# Mutating a nanobody against a DUF6894 domain-containing protein

The target is a DUF6894 domain-containing protein, with this sequence: MLRYFFDIRDGTGLYPDEEGLEFPDQRSAEMEAARTLGELARDFAALDDRHDVAIEVRTEDGAVFKAAFIFETRHPRQ

The starting nanobody, numbered sequentially rather than by an antibody scheme: QVQLQESGGGLVAAGGSLRLSCAASGNSLTGFSVGWYRQAPGKERELVASISSNDSTNYADSVKGRFTISRDNAKNTVYLAMASLKPEDTAVYYCAAYRYTIKPSEPITVTREEYWGQGTQVTVSS

Folding the sequences together gives this model.
């Protein structure tokens, strides 16, 4: 078991997870980050602004991985 | 719950200055990011300036160098200092505060809190 911290980043800033949660391995933390990101992206559908949102996952030893939802529009032309 | 109240709006001549205040009650703005938005008649609401929970600032290109956002945690207030005002700055100005709350349960629960003020009118005459 290792403690993973799930920091949230979007266009308004970084929001640190101060408590964290223990997982048996990084794969389990990755699955939790992906699930959490999906919920955040759904919640962002109610906002006026389009936001990228990322979960930046770390341990006490430093950054481990990041997962992000990118909302980008391009105007198709011709 | 956080309640936000803007003040400091009014009528000002072009080239003039105003300082808007966003005072919070009900809870501290510690840990919140705060943004100032504006909406002119017939236009969409747009972000003007923001200050993160870690005091990093960001500005719309149209106001860079003229507007300054700041935070006073002791007064639970965020300010927007506006200088070199132009008629196109005429709008209702709103403050909004945002925070993510992370519950370290299984599964992890993340809630985004978002609070808006009522708005204050800024009118810049030519």
């Amino acid at each position: 078991m290792l403690r993973y911290f799930f920091d949230i980043r979007d266009g308004t800033g970084l929001y640190p997870d101060e408590e964290g949660l223990e997982f048996p391995d990084q794969r389990s933390a990755e699955m939790e980050a992906a699930r959490t990101l999906g919920e955040l992206a759904r919640d962002f559908a109610a906002l006026d602004d389009r936001h990228d949102v990322a979960i930046e996952v770390r341990t006490e030893d430093g950054a481990v991985f990041k997962a992000a939802f990118i909302f980008e529009t391009r105007h198709p032309r011709q | 719950q956080v309640q936000l109240q803007e003040s400091g709006g009014g009528l000002v001549a072009a080239g003039g200055s105003l300082r808007l205040s966003c005072a919070a009650s009900g809870n501290s703005l510690t840990g919140f990011s705060v943004g100032w938005y504006r909406q002119a008649p017939g236009k969409e609401r747009e972000l003007v300036a923001s200050i993160s929970s870690n005091d990093s600032t960001n500005y719309a290109d149209s106001v860079k160098g003229r507007f300054t956002i700041s935070r006073d945690n002791a007064k639970n207030t965020v300010y927007l200092a506006m200088a070199s005002l132009k008629p196109e700055d005429t709008a209702v100005y709103y403050c909004a505060a945002y925070r993510y709350t992370i519950k370290p349960s299984e599964p992890i629960t993340v809630t985004r809190e978002e609070y808006w003020g009522q708005g204050t009118q800024v009118t810049v005459s030519s």

All structures and effects on binding here are computed predictions, not measurements.

1. S53T+P107R is predicted to boost binding. In CDR2, Ser53 only grazes the target's Leu14, whereas Thr53 hydrogen-bonds to that residue's backbone and rests against the neighboring Tyr15. In CDR3, Arg107 keeps the proline's contact with Arg35 on the target's helix, although this brings like charges together. The firmer CDR2 contact is the likelier source of the gain, but the mutations are not tested separately. This variant becomes the template.

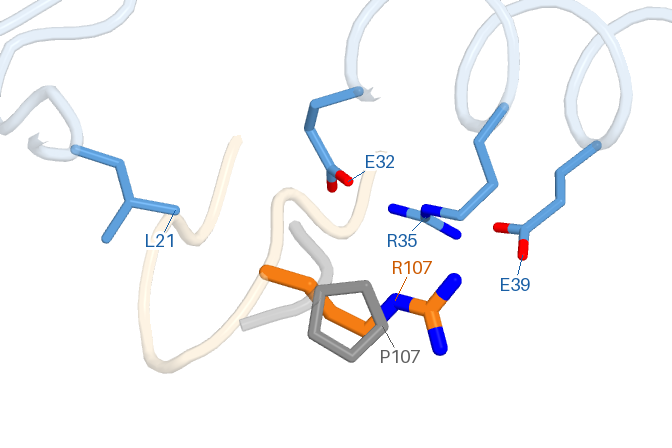
P107R near the target's Glu32, Arg35 and Glu39, with the old side chain in gray, the new one in orange and target residues in blue. Throughout, dashed lines are the polar contacts of just the one model drawn; the discussion ignores those that don't recur across predictions.

2. Y98L+S105K+V110D, all in CDR3, is strongly disfavored by the calculation, which finds no reliable docking. In the template, Tyr98 hydrogen-bonds to the target's Thr12, Ser105 brushes its Leu21, and Val110 nestles among its Ile8, Thr36 and Leu40. Burying an aspartate in that largely nonpolar spot is probably costly, though the other mutations may contribute.

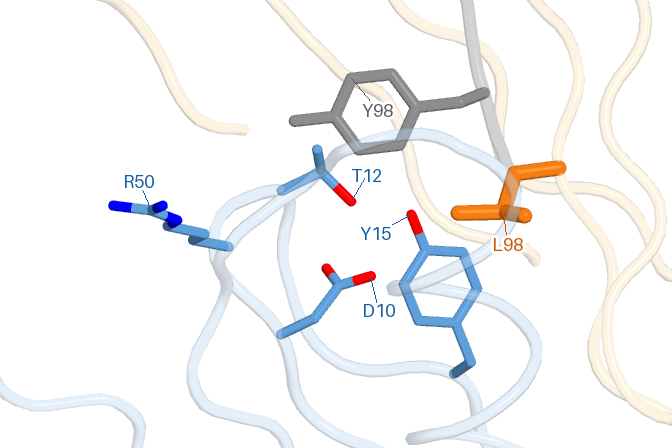
Y98L beside the target's Asp10, Thr12 and Tyr15.

3. Y98W+Y100R+V110T is predicted to bind far worse, again without a trustworthy complex. The template's Tyr100 lies against the target's Ile8, Tyr15 and Phe44 and hydrogen-bonds to Asp10. Arginine would put a charge on this mostly hydrophobic patch, while threonine adds polarity at binder position 110 and tryptophan adds bulk at 98. Any of these could upset the fit.

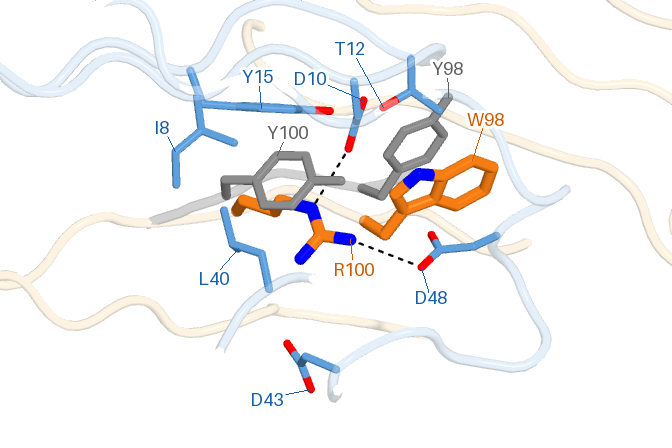
Y100R and Y98W with the target's Ile8, Asp10, Thr12 and Tyr15.

4. T53D+R112I is far inferior by the score, and the model cannot place the nanobody with confidence. The mutations replace Thr53, which grips the target's Leu14 backbone and Tyr15, and CDR3's Arg112, which leans on the target's Phe44. Aspartate lacks threonine's methyl group and normally cannot donate a hydrogen bond, and isoleucine has less reach than arginine, so both contacts may suffer.

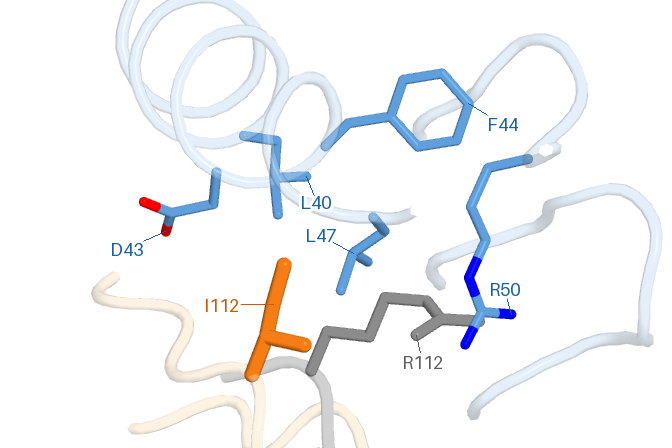
R112I near the target's Leu40, Asp43 and Phe44.

5. The calculation favors P104T+I108L+R112Y, all in CDR3. Pro104 merely touches the target's Glu19 and Gly20, but Thr104 hydrogen-bonds to Glu19 and the Gly20 backbone, and also meets Leu21. A small hydroxyl side chain seems well matched to this polar loop. Leu108 trades contact with the target's Leu21 for Thr36, still touching Phe6 and keeping its backbone hydrogen bonds to Glu32 and Arg35. Tyr112 retains the target's Phe44 and adds His51. Elsewhere, the binder's Tyr98 loses its hydrogen bond to the target's Thr12. All three mutations enter the template.

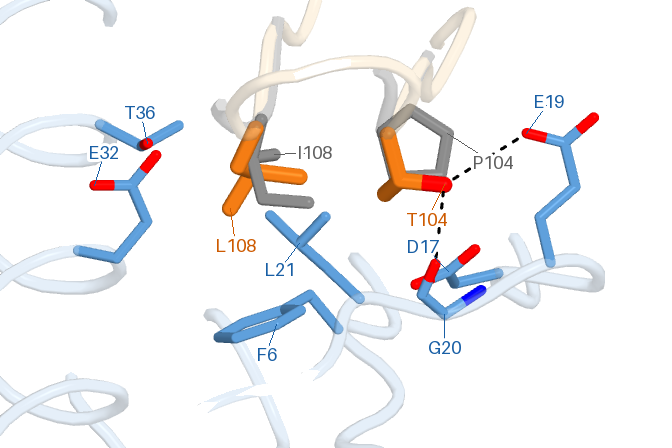
I108L and P104T among the target's Phe6, Glu19, Gly20, Leu21, Glu32 and Thr36.

6. T104I+S105P+Y112V is predicted to diminish binding. Ile104 still touches the target's Gly20 and Leu21, but without a hydroxyl it gives up threonine's hydrogen bonds. The smaller Val112 keeps the target's Phe44 and loses His51. Neither serine nor proline at binder position 105 makes a lasting contact. The lost hydrogen bonds are a plausible cause, perhaps along with the lost ring.

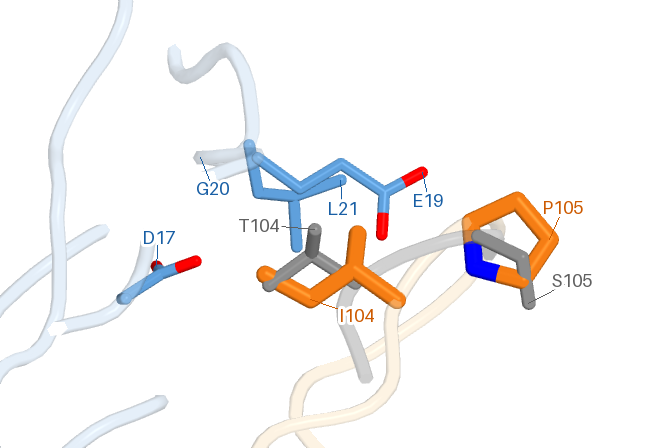
T104I and S105P beside the target's Asp17, Glu19, Gly20 and Leu21.

7. I102H+L108K+V110N is predicted to be deleterious, and the nanobody shifts on the target. In CDR3, Ile102 had rested on the target's Ile8, Tyr15 and Asp17. His102 instead sits by Phe6 and hydrogen-bonds to Glu32 and Thr36, where the binder's Leu108 used to be. Lys108 disengages, Asn110 only skims the target's Asp43, and Thr104 loses its hydrogen bonds. The new polar contacts apparently cannot make up for displaced hydrophobic anchors.

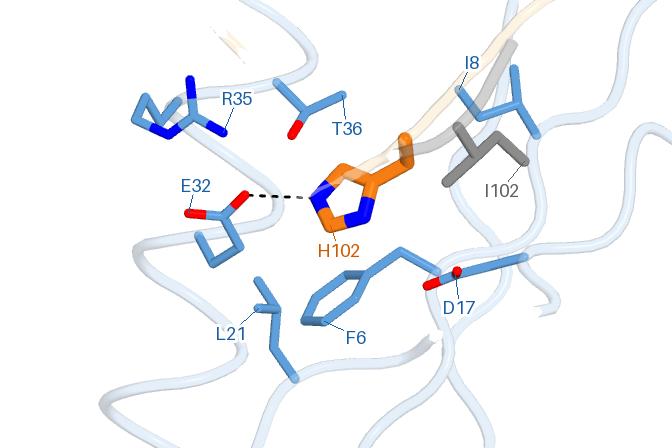
I102H with the target's Phe6, Ile8, Asp17, Glu32 and Thr36.

8. For I102R+R107E+L108E, the prediction is much weaker binding. Arg102 forms salt bridges with the target's Asp17 and Glu32, which looks attractive in isolation. However, Glu107 lets go of the target's Arg35, and Glu108 abandons both the Phe6 contact and the backbone hydrogen bonds to the helix. Glutamate is probably a poor substitute for leucine in a site lined by an aromatic ring and the target's own acidic Glu32.

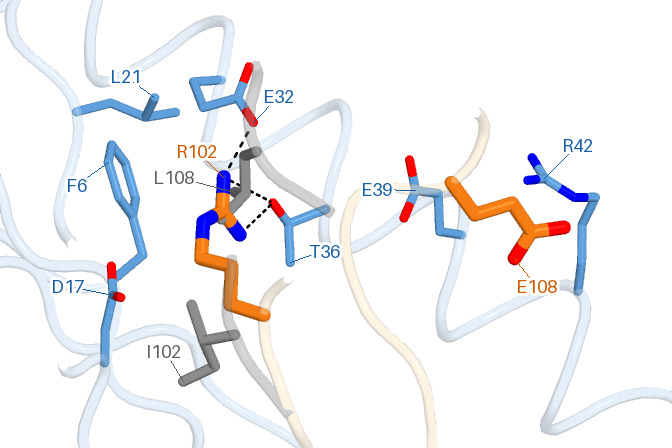
L108E and I102R, with the old binder overlaid on the new pose, near the target's Phe6, Asp17, Glu32 and Glu39.

9. R107F+Y112F is inferior by the score. Phe107 makes only glancing contact with the target's Leu21, Glu32 and Arg35, where arginine lay alongside Arg35. Phe112 keeps the target's Phe44 but no longer reaches His51. Removing the like-charge pairing thus brings no net benefit here, possibly because a long, flexible side chain suits the charged helix surface better than a ring does.

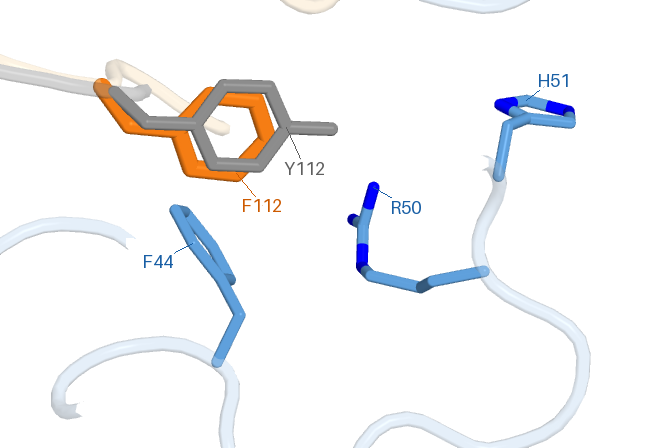
Y112F near the target's Phe44, Arg50 and His51.

10. G31S+R99K+L108R is predicted to be highly deleterious, leaving no dependable binding mode. Gly31 in CDR1 and Arg99 in CDR3 have only slight contact with the target's Tyr15, whereas Leu108 is well seated against Phe6, Glu32 and Thr36. Suspicion therefore falls on Arg108, in keeping with the other variants that put a charge there.

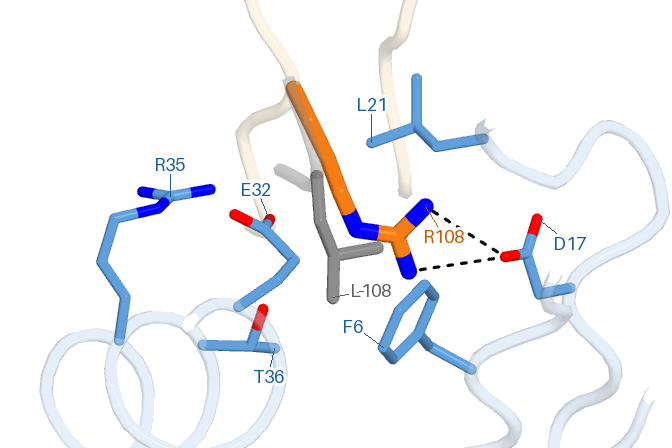
L108R with the target's Phe6, Glu32, Arg35 and Thr36.

11. N54E+I102V is predicted to bind better. Asn54 in CDR2 has no consistent partner, but the longer, negatively charged Glu54 forms a salt bridge with Arg9 on a target strand. Val102 keeps the target's Ile8 and Asp17 while releasing Tyr15. The binder's Thr53 also gains a backbone hydrogen bond with the target's Thr12, and Thr104 gains a hydrogen bond to Asp17. The salt bridge may help, as may a loop that settles better around the smaller valine. This is the new template.

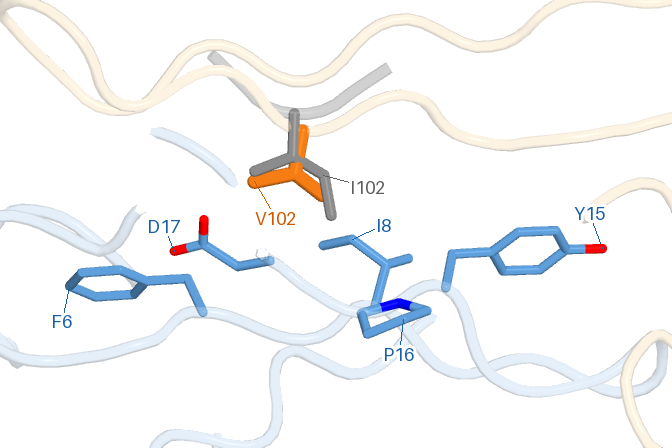
I102V beside the target's Ile8, Tyr15 and Asp17.

12. S52T+R99G+Y100F is predicted to be neutral. Thr52 in CDR2 meets the target's Thr12 more fully than serine does, while Gly99 gives up most of arginine's contact with Tyr15. Phe100 loses the hydrogen bond to the target's Asp10 and the contact with Val53, but stays against Ile8, Tyr15 and Phe44. This suggests that the ring matters more than its hydroxyl. The template is unchanged.

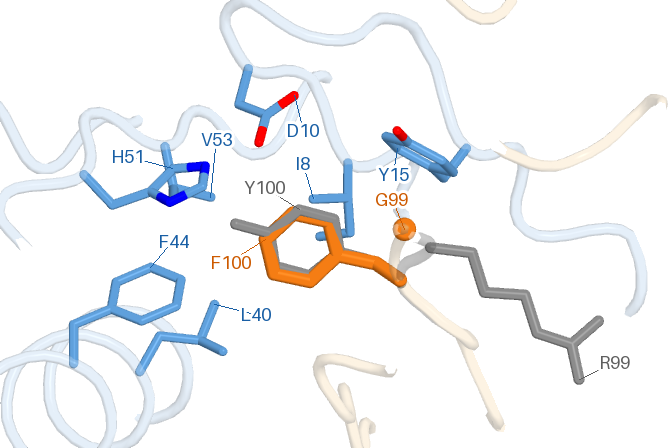
Y100F and R99G with the target's Ile8, Asp10, Tyr15, Phe44 and Val53.

13. The calculation disfavors Y98P+T104N+Y112W. Pro98, like the tyrosine before it, only brushes the target's Tyr15. Asn104 still hydrogen-bonds to the target's Asp17, but loses threonine's side-chain bond to Glu19 and the bond to the Gly20 backbone. Trp112 comes away from the target's Phe44, and the binder's Val102 slips off Ile8. Tryptophan may be too bulky here, and proline may distort the base of CDR3.

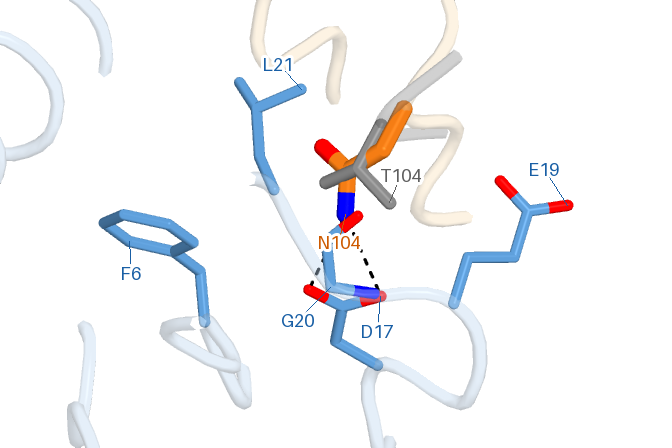
T104N beside the target's Asp17, Glu19, Gly20 and Leu21.

14. Y98E+R99G+Y100F is superior by the score. Glu98 settles against the target's Thr12, where Tyr98 was just skimming Tyr15. Gly99 largely releases the target's Tyr15, and Phe100 drops the Asp10 hydrogen bond while still touching Ile8, Tyr15, Phe44 and Val53. The binder's Thr104 also loses its hydrogen bonds to the target's Glu19. Because R99G+Y100F was neutral alongside S52T, Glu98 is the likely contributor, though one modest new contact hardly explains the gain. The template takes all three mutations.

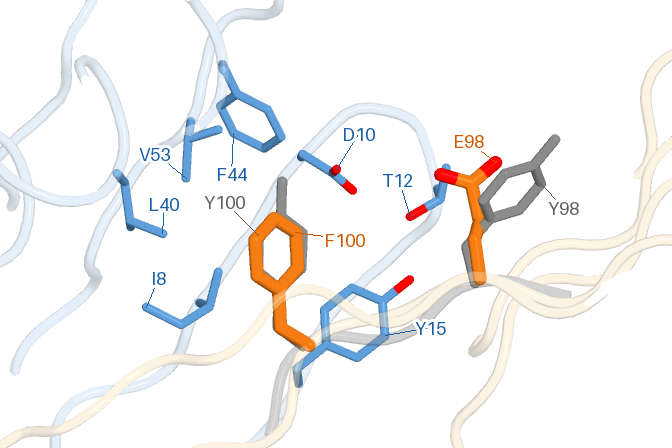
Y100F and Y98E with the target's Ile8, Asp10, Thr12, Tyr15 and Phe44.

15. E106F+R107L+L108P is predicted to diminish binding sharply. Phe106 in CDR3 grazes the target's Leu21, just as glutamate does. Leu107 still touches the target's Arg35 but cannot keep the salt bridge that Arg107 makes with Glu39 in this template. Pro108 loses contact with the target's Thr36 and, having no backbone NH, forfeits the hydrogen bond to Glu32. A nonpolar side chain alone is apparently not enough at 108.

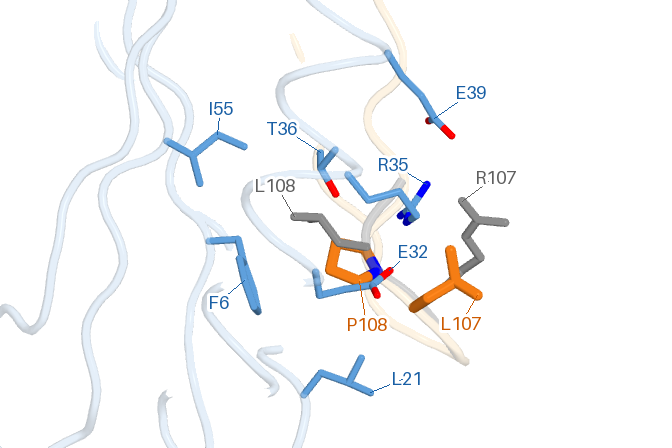
L108P and R107L near the target's Phe6, Glu32, Arg35, Thr36 and Glu39.

16. E106T+V110A+E114G leaves predicted binding about the same and is not adopted. Binder position 106 remains peripheral, and position 114, late in CDR3, has no stable contact before or after. Ala110 loses the target's Thr36 but keeps Ile8 and Leu40. Set against the variants with aspartate, threonine or asparagine there, this suggests that the site tolerates a smaller side chain more readily than a polar one.

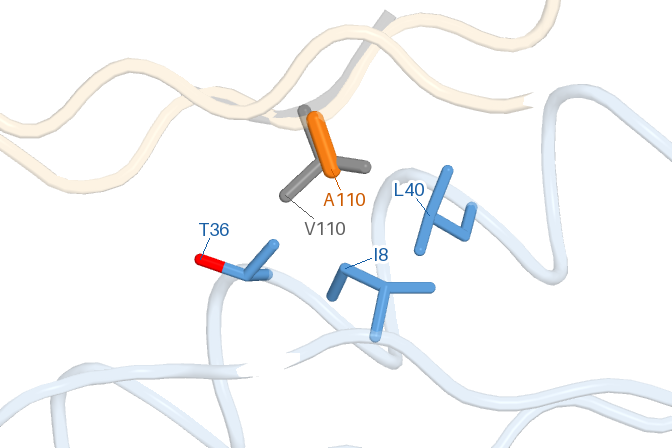
V110A among the target's Ile8, Thr36 and Leu40.

17. S33A+S52T+G99R makes no clear difference to the score. Ala33 in CDR1 touches the target's Thr12 as serine does, and Thr52 moves into fuller contact with it. Arg99 regains the target's Tyr15, and Thr104 recovers its hydrogen bonds to Glu19. These added contacts bring no evident advantage, so the template stays.

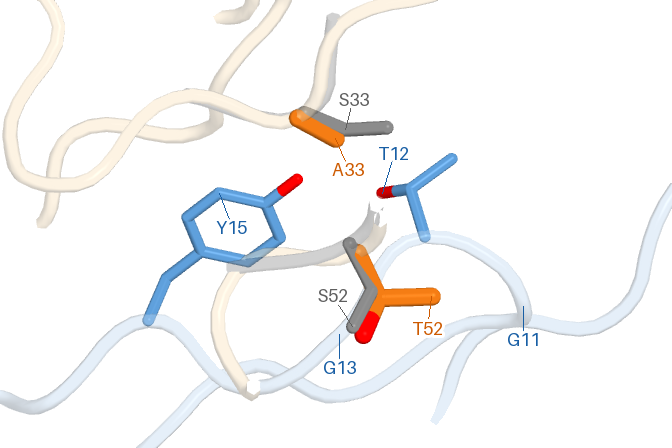
S33A and S52T beside the target's Thr12, Gly13 and Tyr15.

18. S33A+S52T is also predicted to be neutral and is not kept. Ala33 and Thr52 both rest on the target's Thr12, so the hydroxyl of Ser33 appears dispensable. This variant differs from the previous one only at binder position 99, which indicates that glycine and arginine serve about equally well there.

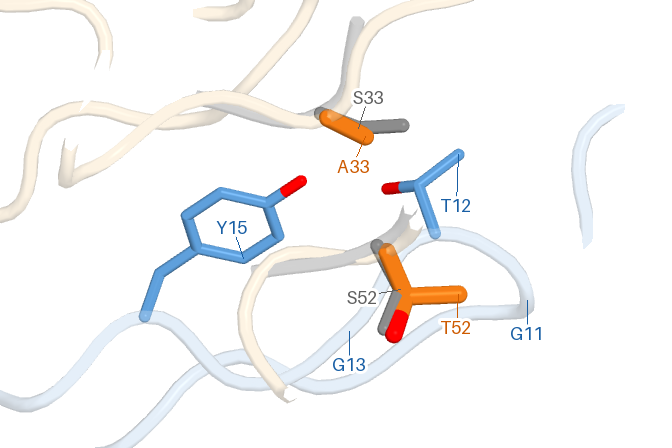
S33A and S52T with the target's Gly11, Thr12 and Gly13.

The best design is variant 14, which carries S53T+N54E+Y98E+R99G+Y100F+I102V+P104T+P107R+I108L+R112Y. It is predicted to bind far better than the starting nanobody, and its interface is modelled with confidence.

Its sequence is: QVQLQESGGGLVAAGGSLRLSCAASGNSLTGFSVGWYRQAPGKERELVASISTEDSTNYADSVKGRFTISRDNAKNTVYLAMASLKPEDTAVYYCAAEGFTVKTSERLTVTYEEYWGQGTQVTVSS

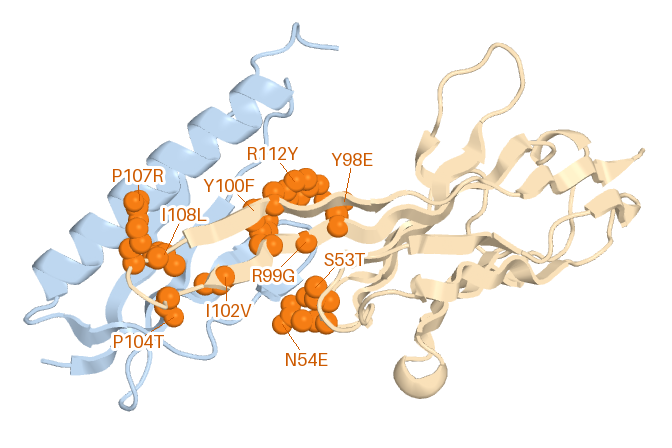
The whole final complex, with the target in pale blue, the binder in pale orange and side chains that differ from the start as orange spheres.

What does this target want from a binder? Since the mutations came in groups, single-position preferences are inferences, but the predictions favor a hydrophobic CDR3 core. That means an aromatic ring at binder position 100 against the target's Ile8, Tyr15 and Phe44, a compact aliphatic residue at 102, and a small nonpolar one at 110 by Ile8 and Leu40. Leucine at 108 covers the target's Phe6 while its backbone hydrogen-bonds to Glu32 and Arg35.

Around that core, the predictions favor Thr53 against the target's Thr12, Leu14 and Tyr15, Glu54 paired with Arg9, and Glu98 beside Thr12. They also favor Thr104 bonded to the target's Asp17 and Gly20, Arg107 within reach of Glu39, and Tyr112 against Phe44. Binder positions 33, 52 and 99 look tolerant of the substitutions that were neutral here.

The predictions argue against charges at binder positions 100, 102 and 108, polar residues at 110, proline at 108, and replacing the threonines at 53 and 104. New salt bridges are favored when they add to the hydrophobic core, but not when they come at its expense.